# A helical minibinder against the hydrogenase maturation peptidase HycI

The binder covers a mostly helical surface of HycI from unclassified Elusimicrobiota, where nonpolar and aromatic side chains lie among charged and polar ones.

Target sequence: MKPAWLKTLQDELTGAKRVVLVGVGNPARGDDAAGVLIAQKIEAALLENKKQTLRFEKIDVVIAEDVIENYTGKIRKLRPTHIIIVDACMSGNLPGAVSIVDQSKIDDGEVSTHRLPLTMAIEYFKQELHAKTVLLGIEPQEITCEETISAVIKDAIETTSSVLCKYFSE

Starting binder sequence: MSRKEDDEEYPRFLKFVLKKIIKIAEKNADEGEEAFDQAVRMYERRAKAGRKNEKIDELIEEYRKELRRVVRRVRRRQ

Backbone model:
């Protein structure tokens, strides 16, 4: 069975050739590490299985942590047709829920200015790199000042990473 | 990516951000000023990490002057 968010992602990636997956988050703040950990797992899996046929011409992983603004040049040089940003996002869903975040809400003026680095990076990727940019959000249970990750988010990380790895390798 | 390559690319991104902020300020002066403060804080985090760049300092001051002009113009119409 395939999760609904994967079907949405597949639609967004129609025609994709060079895909960059960007892990965003702060590993020192509990569940806020989710995007980084998913990206790390995918990167490790791709390195272990270099001989498998990939769905896209090229897949690169960028572990941006909470400083995506420092990676815009690296991402530009990869010349992506599509960018997938993975991040822990408060979207009003149950903890551990995974979804494709509606970017029209991200572009809301007041909301955009409160998360300026990420929202500006997304705009930059779309307008200057001409890359379709998708935000894959994982609903956190708790953002803390510790590295400990909630059980529900550990499960979401494992499931999401497995689904994405399988999708990239078909 | 090397620090030198990153230092060449960051001004490109920051200039894009600063241009967007001017457009925000043209519609809402307070929101533009808040966004500019956020952009400065974004760079300050980078500078504290050892990536201070005089070209960026000059770019920020250039856009600070432009922001002041725009904010004064917008507030005068209000």
């Amino acid at each position: 069975m395939k999760p609904a968010w994967l079907k949405t992602l597949q639609d967004e990636l129609t025609g994709a050739k060079r895909v960059v997956l960007v892990g965003v988050g702060n590993p020192a703040r509990g569940d806020d590490a989710a995007g980084v950990l998913i990206a790390q797992k995918i990167e490790a899996a791709l390195l272990e299985n270099k001989k498998q046929t990939l769905r896209f011409e090229k897949i690169d992983v960028v572990i941006a942590e909470d400083v995506i603004e420092n990676y815009t040049g690296k991402i530009r040089k990869l010349r992506p047709t599509h960018i997938i940003i993975v991040d822990a996002c408060m979207s009003g869903n149950l903890p551990g829920a995974v979804s494709i975040v509606d970017q029209s809400k991200i572009d809301d003026g007041e909301v955009s200015t409160h998360r300026l680095p990420l929202t500006m990076a997304i705009e930059y990727f779309k307008q200057e790199l001409h890359a379709k940019t998708v935000l894959l959000g994982i609903e956190p249970q708790e953002i803390t000042c510790e590295e400990t990750i909630s059980a529900v988010i550990k499960d979401a990380i494992e499931t999401t990473s497995s689904v994405l790895c399988k999708y990239f390798s078909e | 990516m090397s620090r030198k390559e990153d230092d060449e690319e960051y001004p490109r991104f920051l200039k894009f951000v600063l241009k967007k902020i001017i457009k925000i300020a043209e519609k809402n002066a307070d929101e533009g000023e808040e966004a500019f403060d956020q952009a400065v804080r974004m760079y300050e985090r980078r500078a504290k990490a050892g990536r201070k760049n005089e070209k960026i300092d000059e770019l920020i001051e250039e856009y600070r002057k432009e922001l002041r002009r725009v904010v004064r113009r917008v507030r005068r119409r209000q």

All structures and outcomes here are computed, and the verdicts on binding express predicted interface quality that no experiment has tested.

## The central patch and its charged rim

The first design pairs binder mutations Phe13Thr and Met42His and is predicted to bind far worse than the start. On helix 1, Phe13 rests against target Glu69, Thr72, Met120, Ala121 and Tyr124, whereas threonine reaches only Glu123 and Tyr124. On helix 2, His42 keeps methionine's contact with target Pro117 but trades Glu69 for Leu116 and Met120. Removing the ring probably leaves this patch underfilled, though either mutation could contribute.

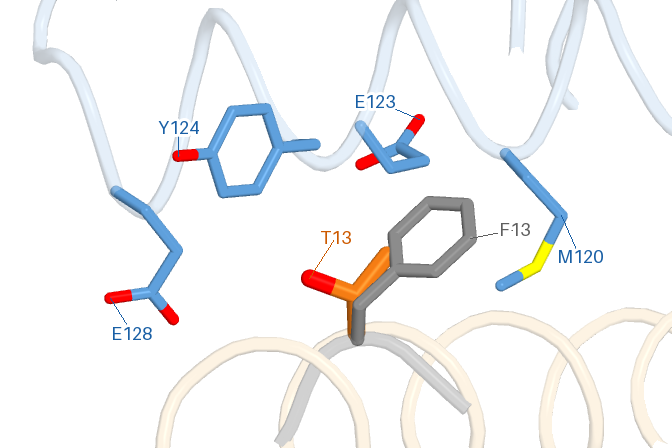
Phe13Thr near target Met120, Glu123, Tyr124 and Glu128, with the old binder laid onto the new pose, the old side chain gray, the new one orange and target residues blue. Here and below, any dashes link polar atoms that lie close in one sampled model; only those that persist from model to model count as bonds in the text.

Glu5Asp with Ala39Gly leaves predicted binding about the same, so the start remains the best design so far. The shorter Asp5 gives up a salt bridge to target Lys77, which suggests that this pair is dispensable. Binder position 39 only grazes target Leu116 with either residue.

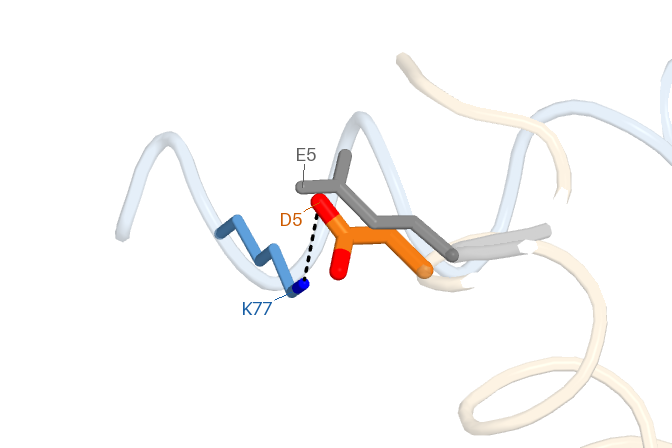
Glu5Asp beside target Lys77.

Arg45Tyr and Arg46Ile together bring a large predicted loss. These helix 2 arginines supply a salt bridge to target Asp66 and a hydrogen bond to target Asn70, respectively. Their uncharged replacements merely brush the surface, so this acidic, polar edge seems to suit long hydrogen-bond donors.

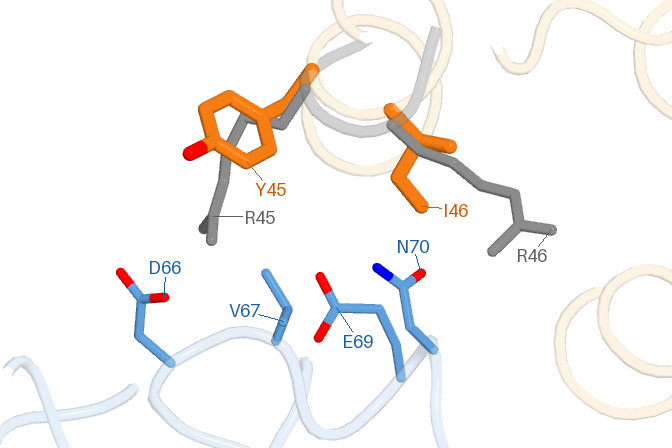
Arg45Tyr and Arg46Ile with target Asp66, Val67, Glu69 and Asn70.

Phe13Leu plus Glu31Leu is predicted to diminish binding sharply. Leu13 touches target Glu69, Leu116 and Tyr124 but loses Thr72, Met120 and Ala121, and binder Lys20 lets go of target Met120 and Gln127. Glu31 on helix 2 has little contact to lose, so the likelier cause is that leucine, though hydrophobic, lacks the ring's shape.

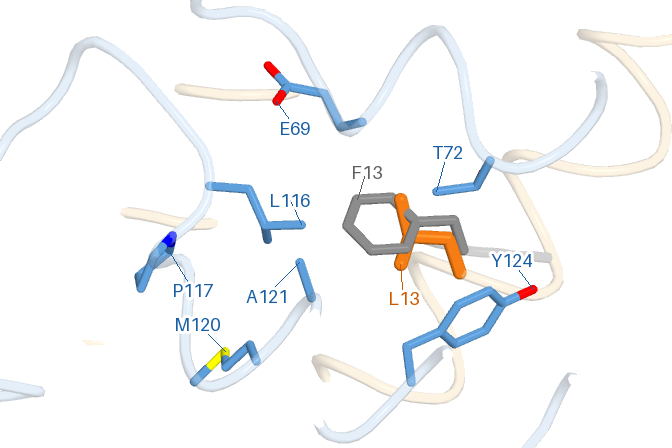
Phe13Leu among target Glu69, Thr72, Leu116, Pro117, Met120, Ala121 and Tyr124.

## The flanks of helix 1

The design carrying Tyr10Asp and Arg46Gln is inferior by the score. Binder Tyr10 lies against target Glu69, while aspartate scarcely reaches it and brings a like charge. Gln46 preserves the hydrogen bond to target Asn70, so lost packing at position 10 is a plausible cause, as is the missing positive charge at 46.

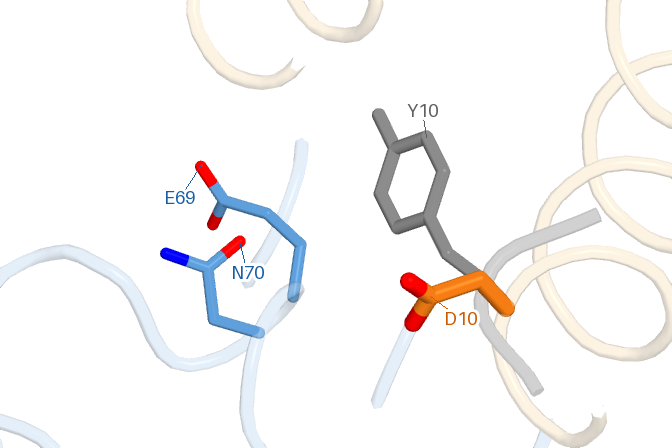
Tyr10Asp near target Glu69 and Asn70.

With Glu9Gln and Phe16Met, the binder is predicted to bind much worse. In the start, Glu9 forms a salt bridge with target Arg76, and Phe16 lies across target Glu123, Tyr124, Gln127 and Glu128. The mutations remove a charge and a flat ring at once, and the variant cannot be placed reliably enough to read new contacts.

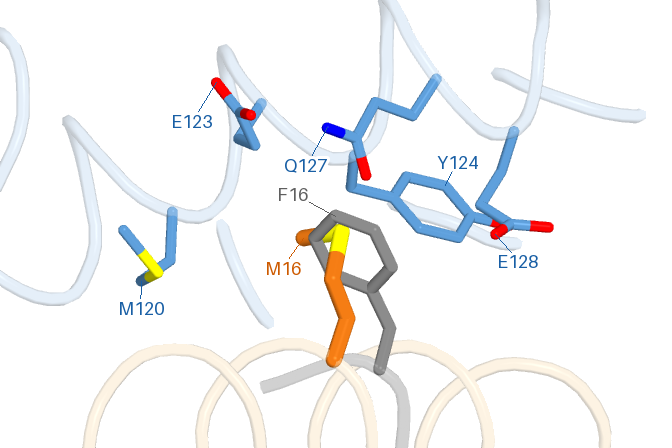
Phe16Met with target Met120, Glu123, Tyr124, Gln127 and Glu128.

A large predicted loss follows Phe16Gln with Glu34Arg. Again the binding orientation is uncertain. Binder Glu34 only skims target His114 in the start, so suspicion falls on the ring at 16, whose broad face a flexible side chain may not replace.

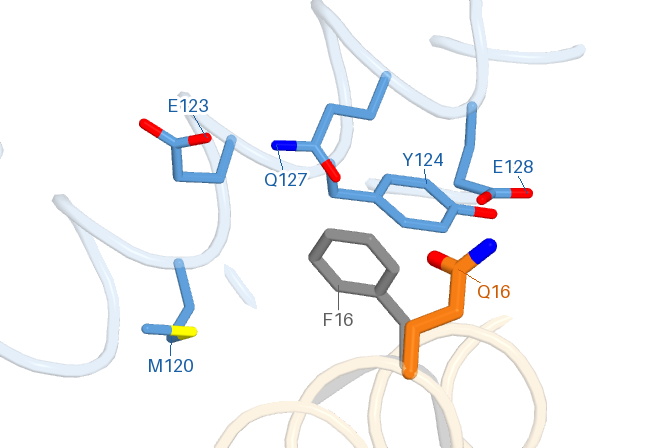
Phe16Gln near target Met120, Glu123, Tyr124, Gln127 and Glu128, with the variant laid onto the earlier design's pose.

## The Leu116 and Met120 side and the periphery

Val17Thr with Gln38Ala is predicted to boost binding and becomes the best design so far, so both mutations carry forward. Thr17 contacts target Met120 just as valine does. Ala38 on helix 2 keeps target Leu116 but gives up glutamine's packing and backbone hydrogen bond at loop residue Thr113. Meanwhile binder Glu9 gains packing on target Thr72 and Arg76 and a hydrogen bond to Tyr124. A smaller residue at 38 may let the binder settle more comfortably.

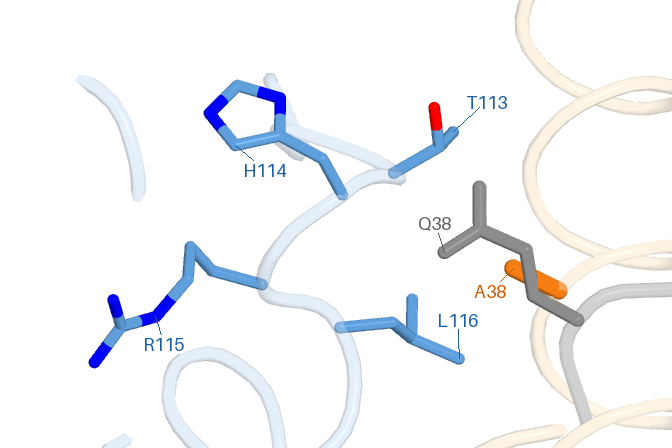
Gln38Ala beside target Thr113, His114, Arg115 and Leu116.

Thr17Val and Gln78Arg make little difference by the score and are not kept. Either residue at 17 meets target Met120, and the binder's C-terminal position makes no lasting contact. Since restoring valine costs nothing evident, Ala38 is the likelier source of the preceding gain.

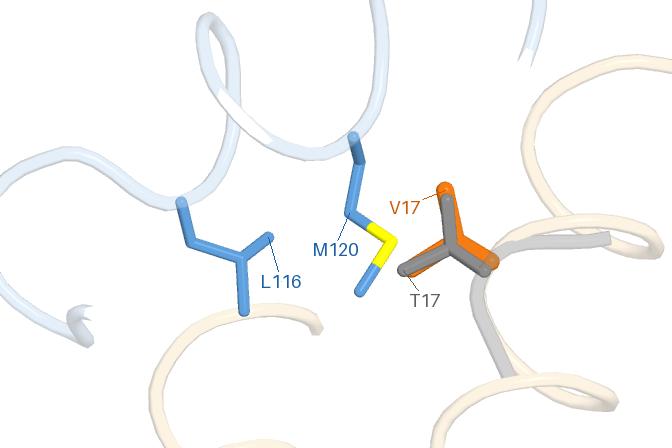
Thr17Val near target Leu116 and Met120.

For Met1Phe with Glu34Gln, predicted binding is essentially unchanged. At the binder's N-terminus, phenylalanine extends methionine's contact with target Lys74 to Gly73 and Lys77, while position 34 stays at the fringe of target Thr113. Extra packing from a presumably mobile terminus brings no evident benefit, and neither mutation is retained.

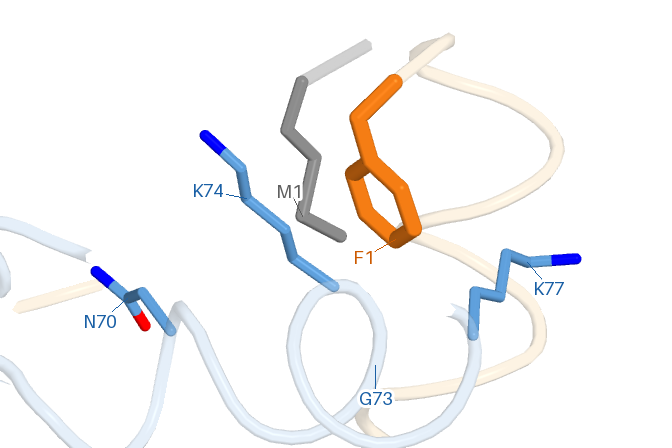
Met1Phe with target Asn70, Gly73, Lys74 and Lys77.

Thr17Val, now with Glu34Ala, scores about level with the best design so far, which stands. Val17 again meets target Met120, and Ala34 is as marginal to target Thr113 as glutamate. Position 17 appears to accept either small branched side chain.

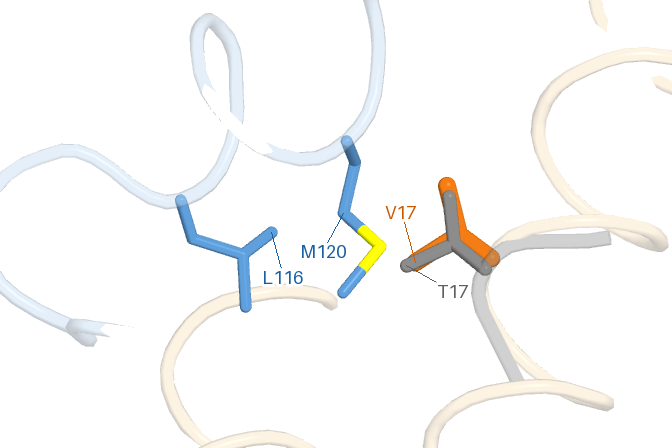
Thr17Val beside target Leu116 and Met120.

Combining Lys20Tyr with Met42Ala yields a predicted loss. Tyr20 still rests on target Met120 but lacks lysine's hydrogen bond to Gln127. Ala42 is too short for methionine's packing against target Glu69 and Pro117, and the salt bridge that binder Arg45 now makes with Glu69 also disappears. Both positions may need a long, flexible side chain, but their effects cannot be separated.

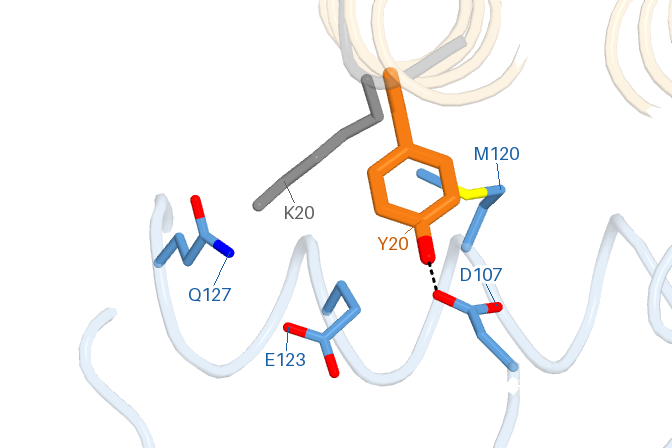
Lys20Tyr with target Asp107, Met120, Glu123 and Gln127.

## The target helix from Glu69 to Arg76

Glu9Asp with Asp57Glu is superior by the score, and both carry forward in the new best design so far. Asp9 keeps the salt bridge to target Arg76 and the hydrogen bond to Tyr124, and adds a hydrogen bond to Thr72. The shorter side chain seems to place its carboxylate well among these three donors. Position 57 on helix 3 stays off the interface, so Asp9 is the probable contributor, though it is not tested alone.

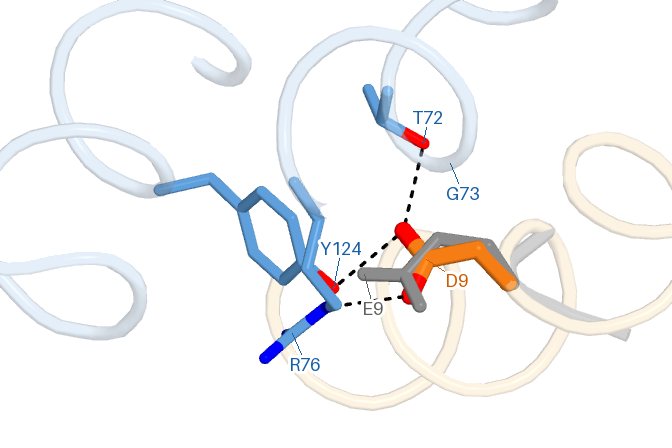
Glu9Asp among target Thr72, Gly73, Arg76 and Tyr124.

Tyr10Trp and Arg46Gln are predicted to diminish binding greatly. Tryptophan, despite its size, loses most of tyrosine's contact with target Glu69, and binder Asp6 no longer rests on target Asn70. Gln46 still hydrogen bonds to Asn70, so that bond alone does not preserve the predicted binding.

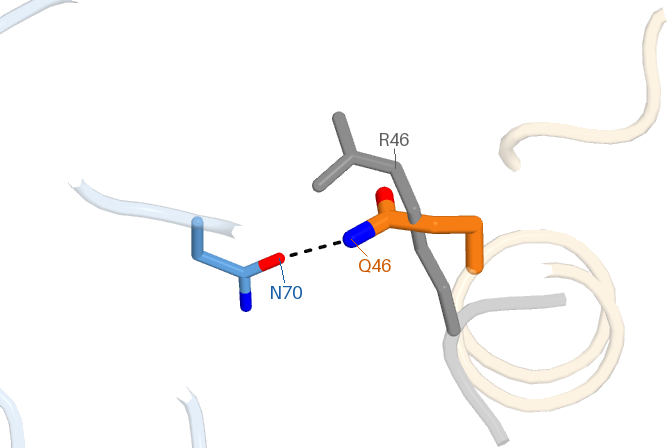
Arg46Gln beside target Asn70.

Pairing Tyr10Trp with Arg46Met gives a design that is far inferior by the score. Trp10 only grazes target Glu69 and Asn70, and the nonpolar Met46 drops the hydrogen bond to Asn70. Both replacements tried at position 10 weaken the Glu69 contact, suggesting a fit particular to tyrosine, although Arg46 changes alongside it every time.

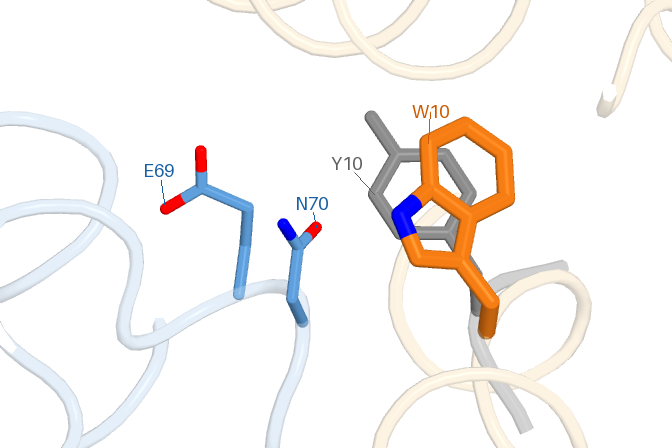
Tyr10Trp near target Glu69 and Asn70.

The design with Phe13Trp and Arg51Lys is predicted to bind far worse. Trp13 retains target Glu69, Thr72 and Tyr124 but loses Met120 and Ala121, and binder Arg45 loses its salt bridge to Glu69. Binder loop position 51 goes from slight contact with target Asn70 to none that persists. Like threonine and leucine, tryptophan at 13 misses Met120 and Ala121, which points to shape mattering more than bulk.

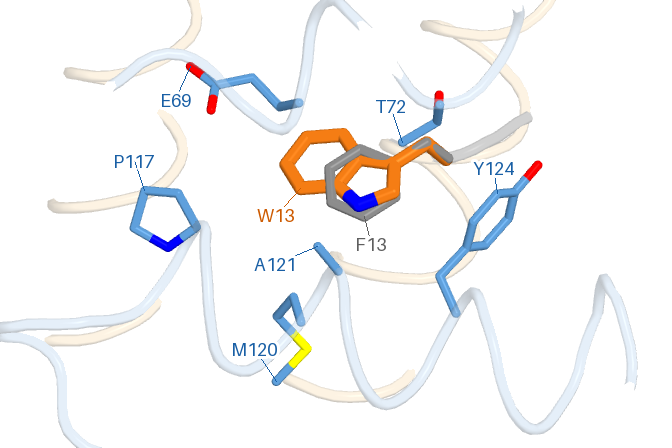
Phe13Trp among target Glu69, Thr72, Pro117, Met120, Ala121 and Tyr124.

## What this surface asks of a binder

The best design overall carries Glu9Asp, Val17Thr, Gln38Ala and Asp57Glu. It is predicted to bind far better than the start, and its interface is modelled with confidence.

Final binder sequence: MSRKEDDEDYPRFLKFTLKKIIKIAEKNADEGEEAFDAAVRMYERRAKAGRKNEKIEELIEEYRKELRRVVRRVRRRQ

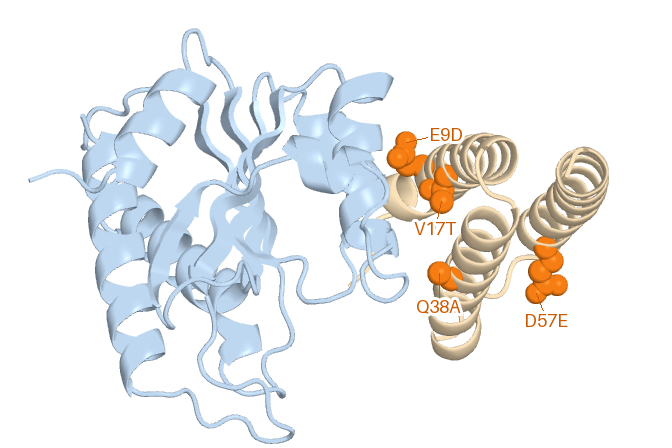
The whole final complex, with the target pale blue, the binder pale orange and side chains that differ from the start as orange spheres.

The predictions favor an aromatic face on helix 1: Phe13 in the patch formed by target Glu69, Thr72, Met120, Ala121 and Tyr124, Phe16 across Glu123, Tyr124, Gln127 and Glu128, and Tyr10 against Glu69. Beside these, they favor a short acid at binder position 9 for target Thr72, Arg76 and Tyr124, threonine or valine at 17 against Met120, and Lys20 reaching Gln127.

On helix 2, they favor a small residue at 38 against target Thr113 and Leu116, methionine at 42 over Glu69 and Pro117, and arginines at 45 and 46 facing Glu69 and Asn70. The changes tried at the binder's termini and at positions 5 and 39 appear to matter little.

Mutations always come in pairs here, so preferences at single positions remain inferences. With that caution, the predictions argue against resizing or removing the three aromatic side chains, replacing Met42, or stripping the positive charges that face the target's acidic edge.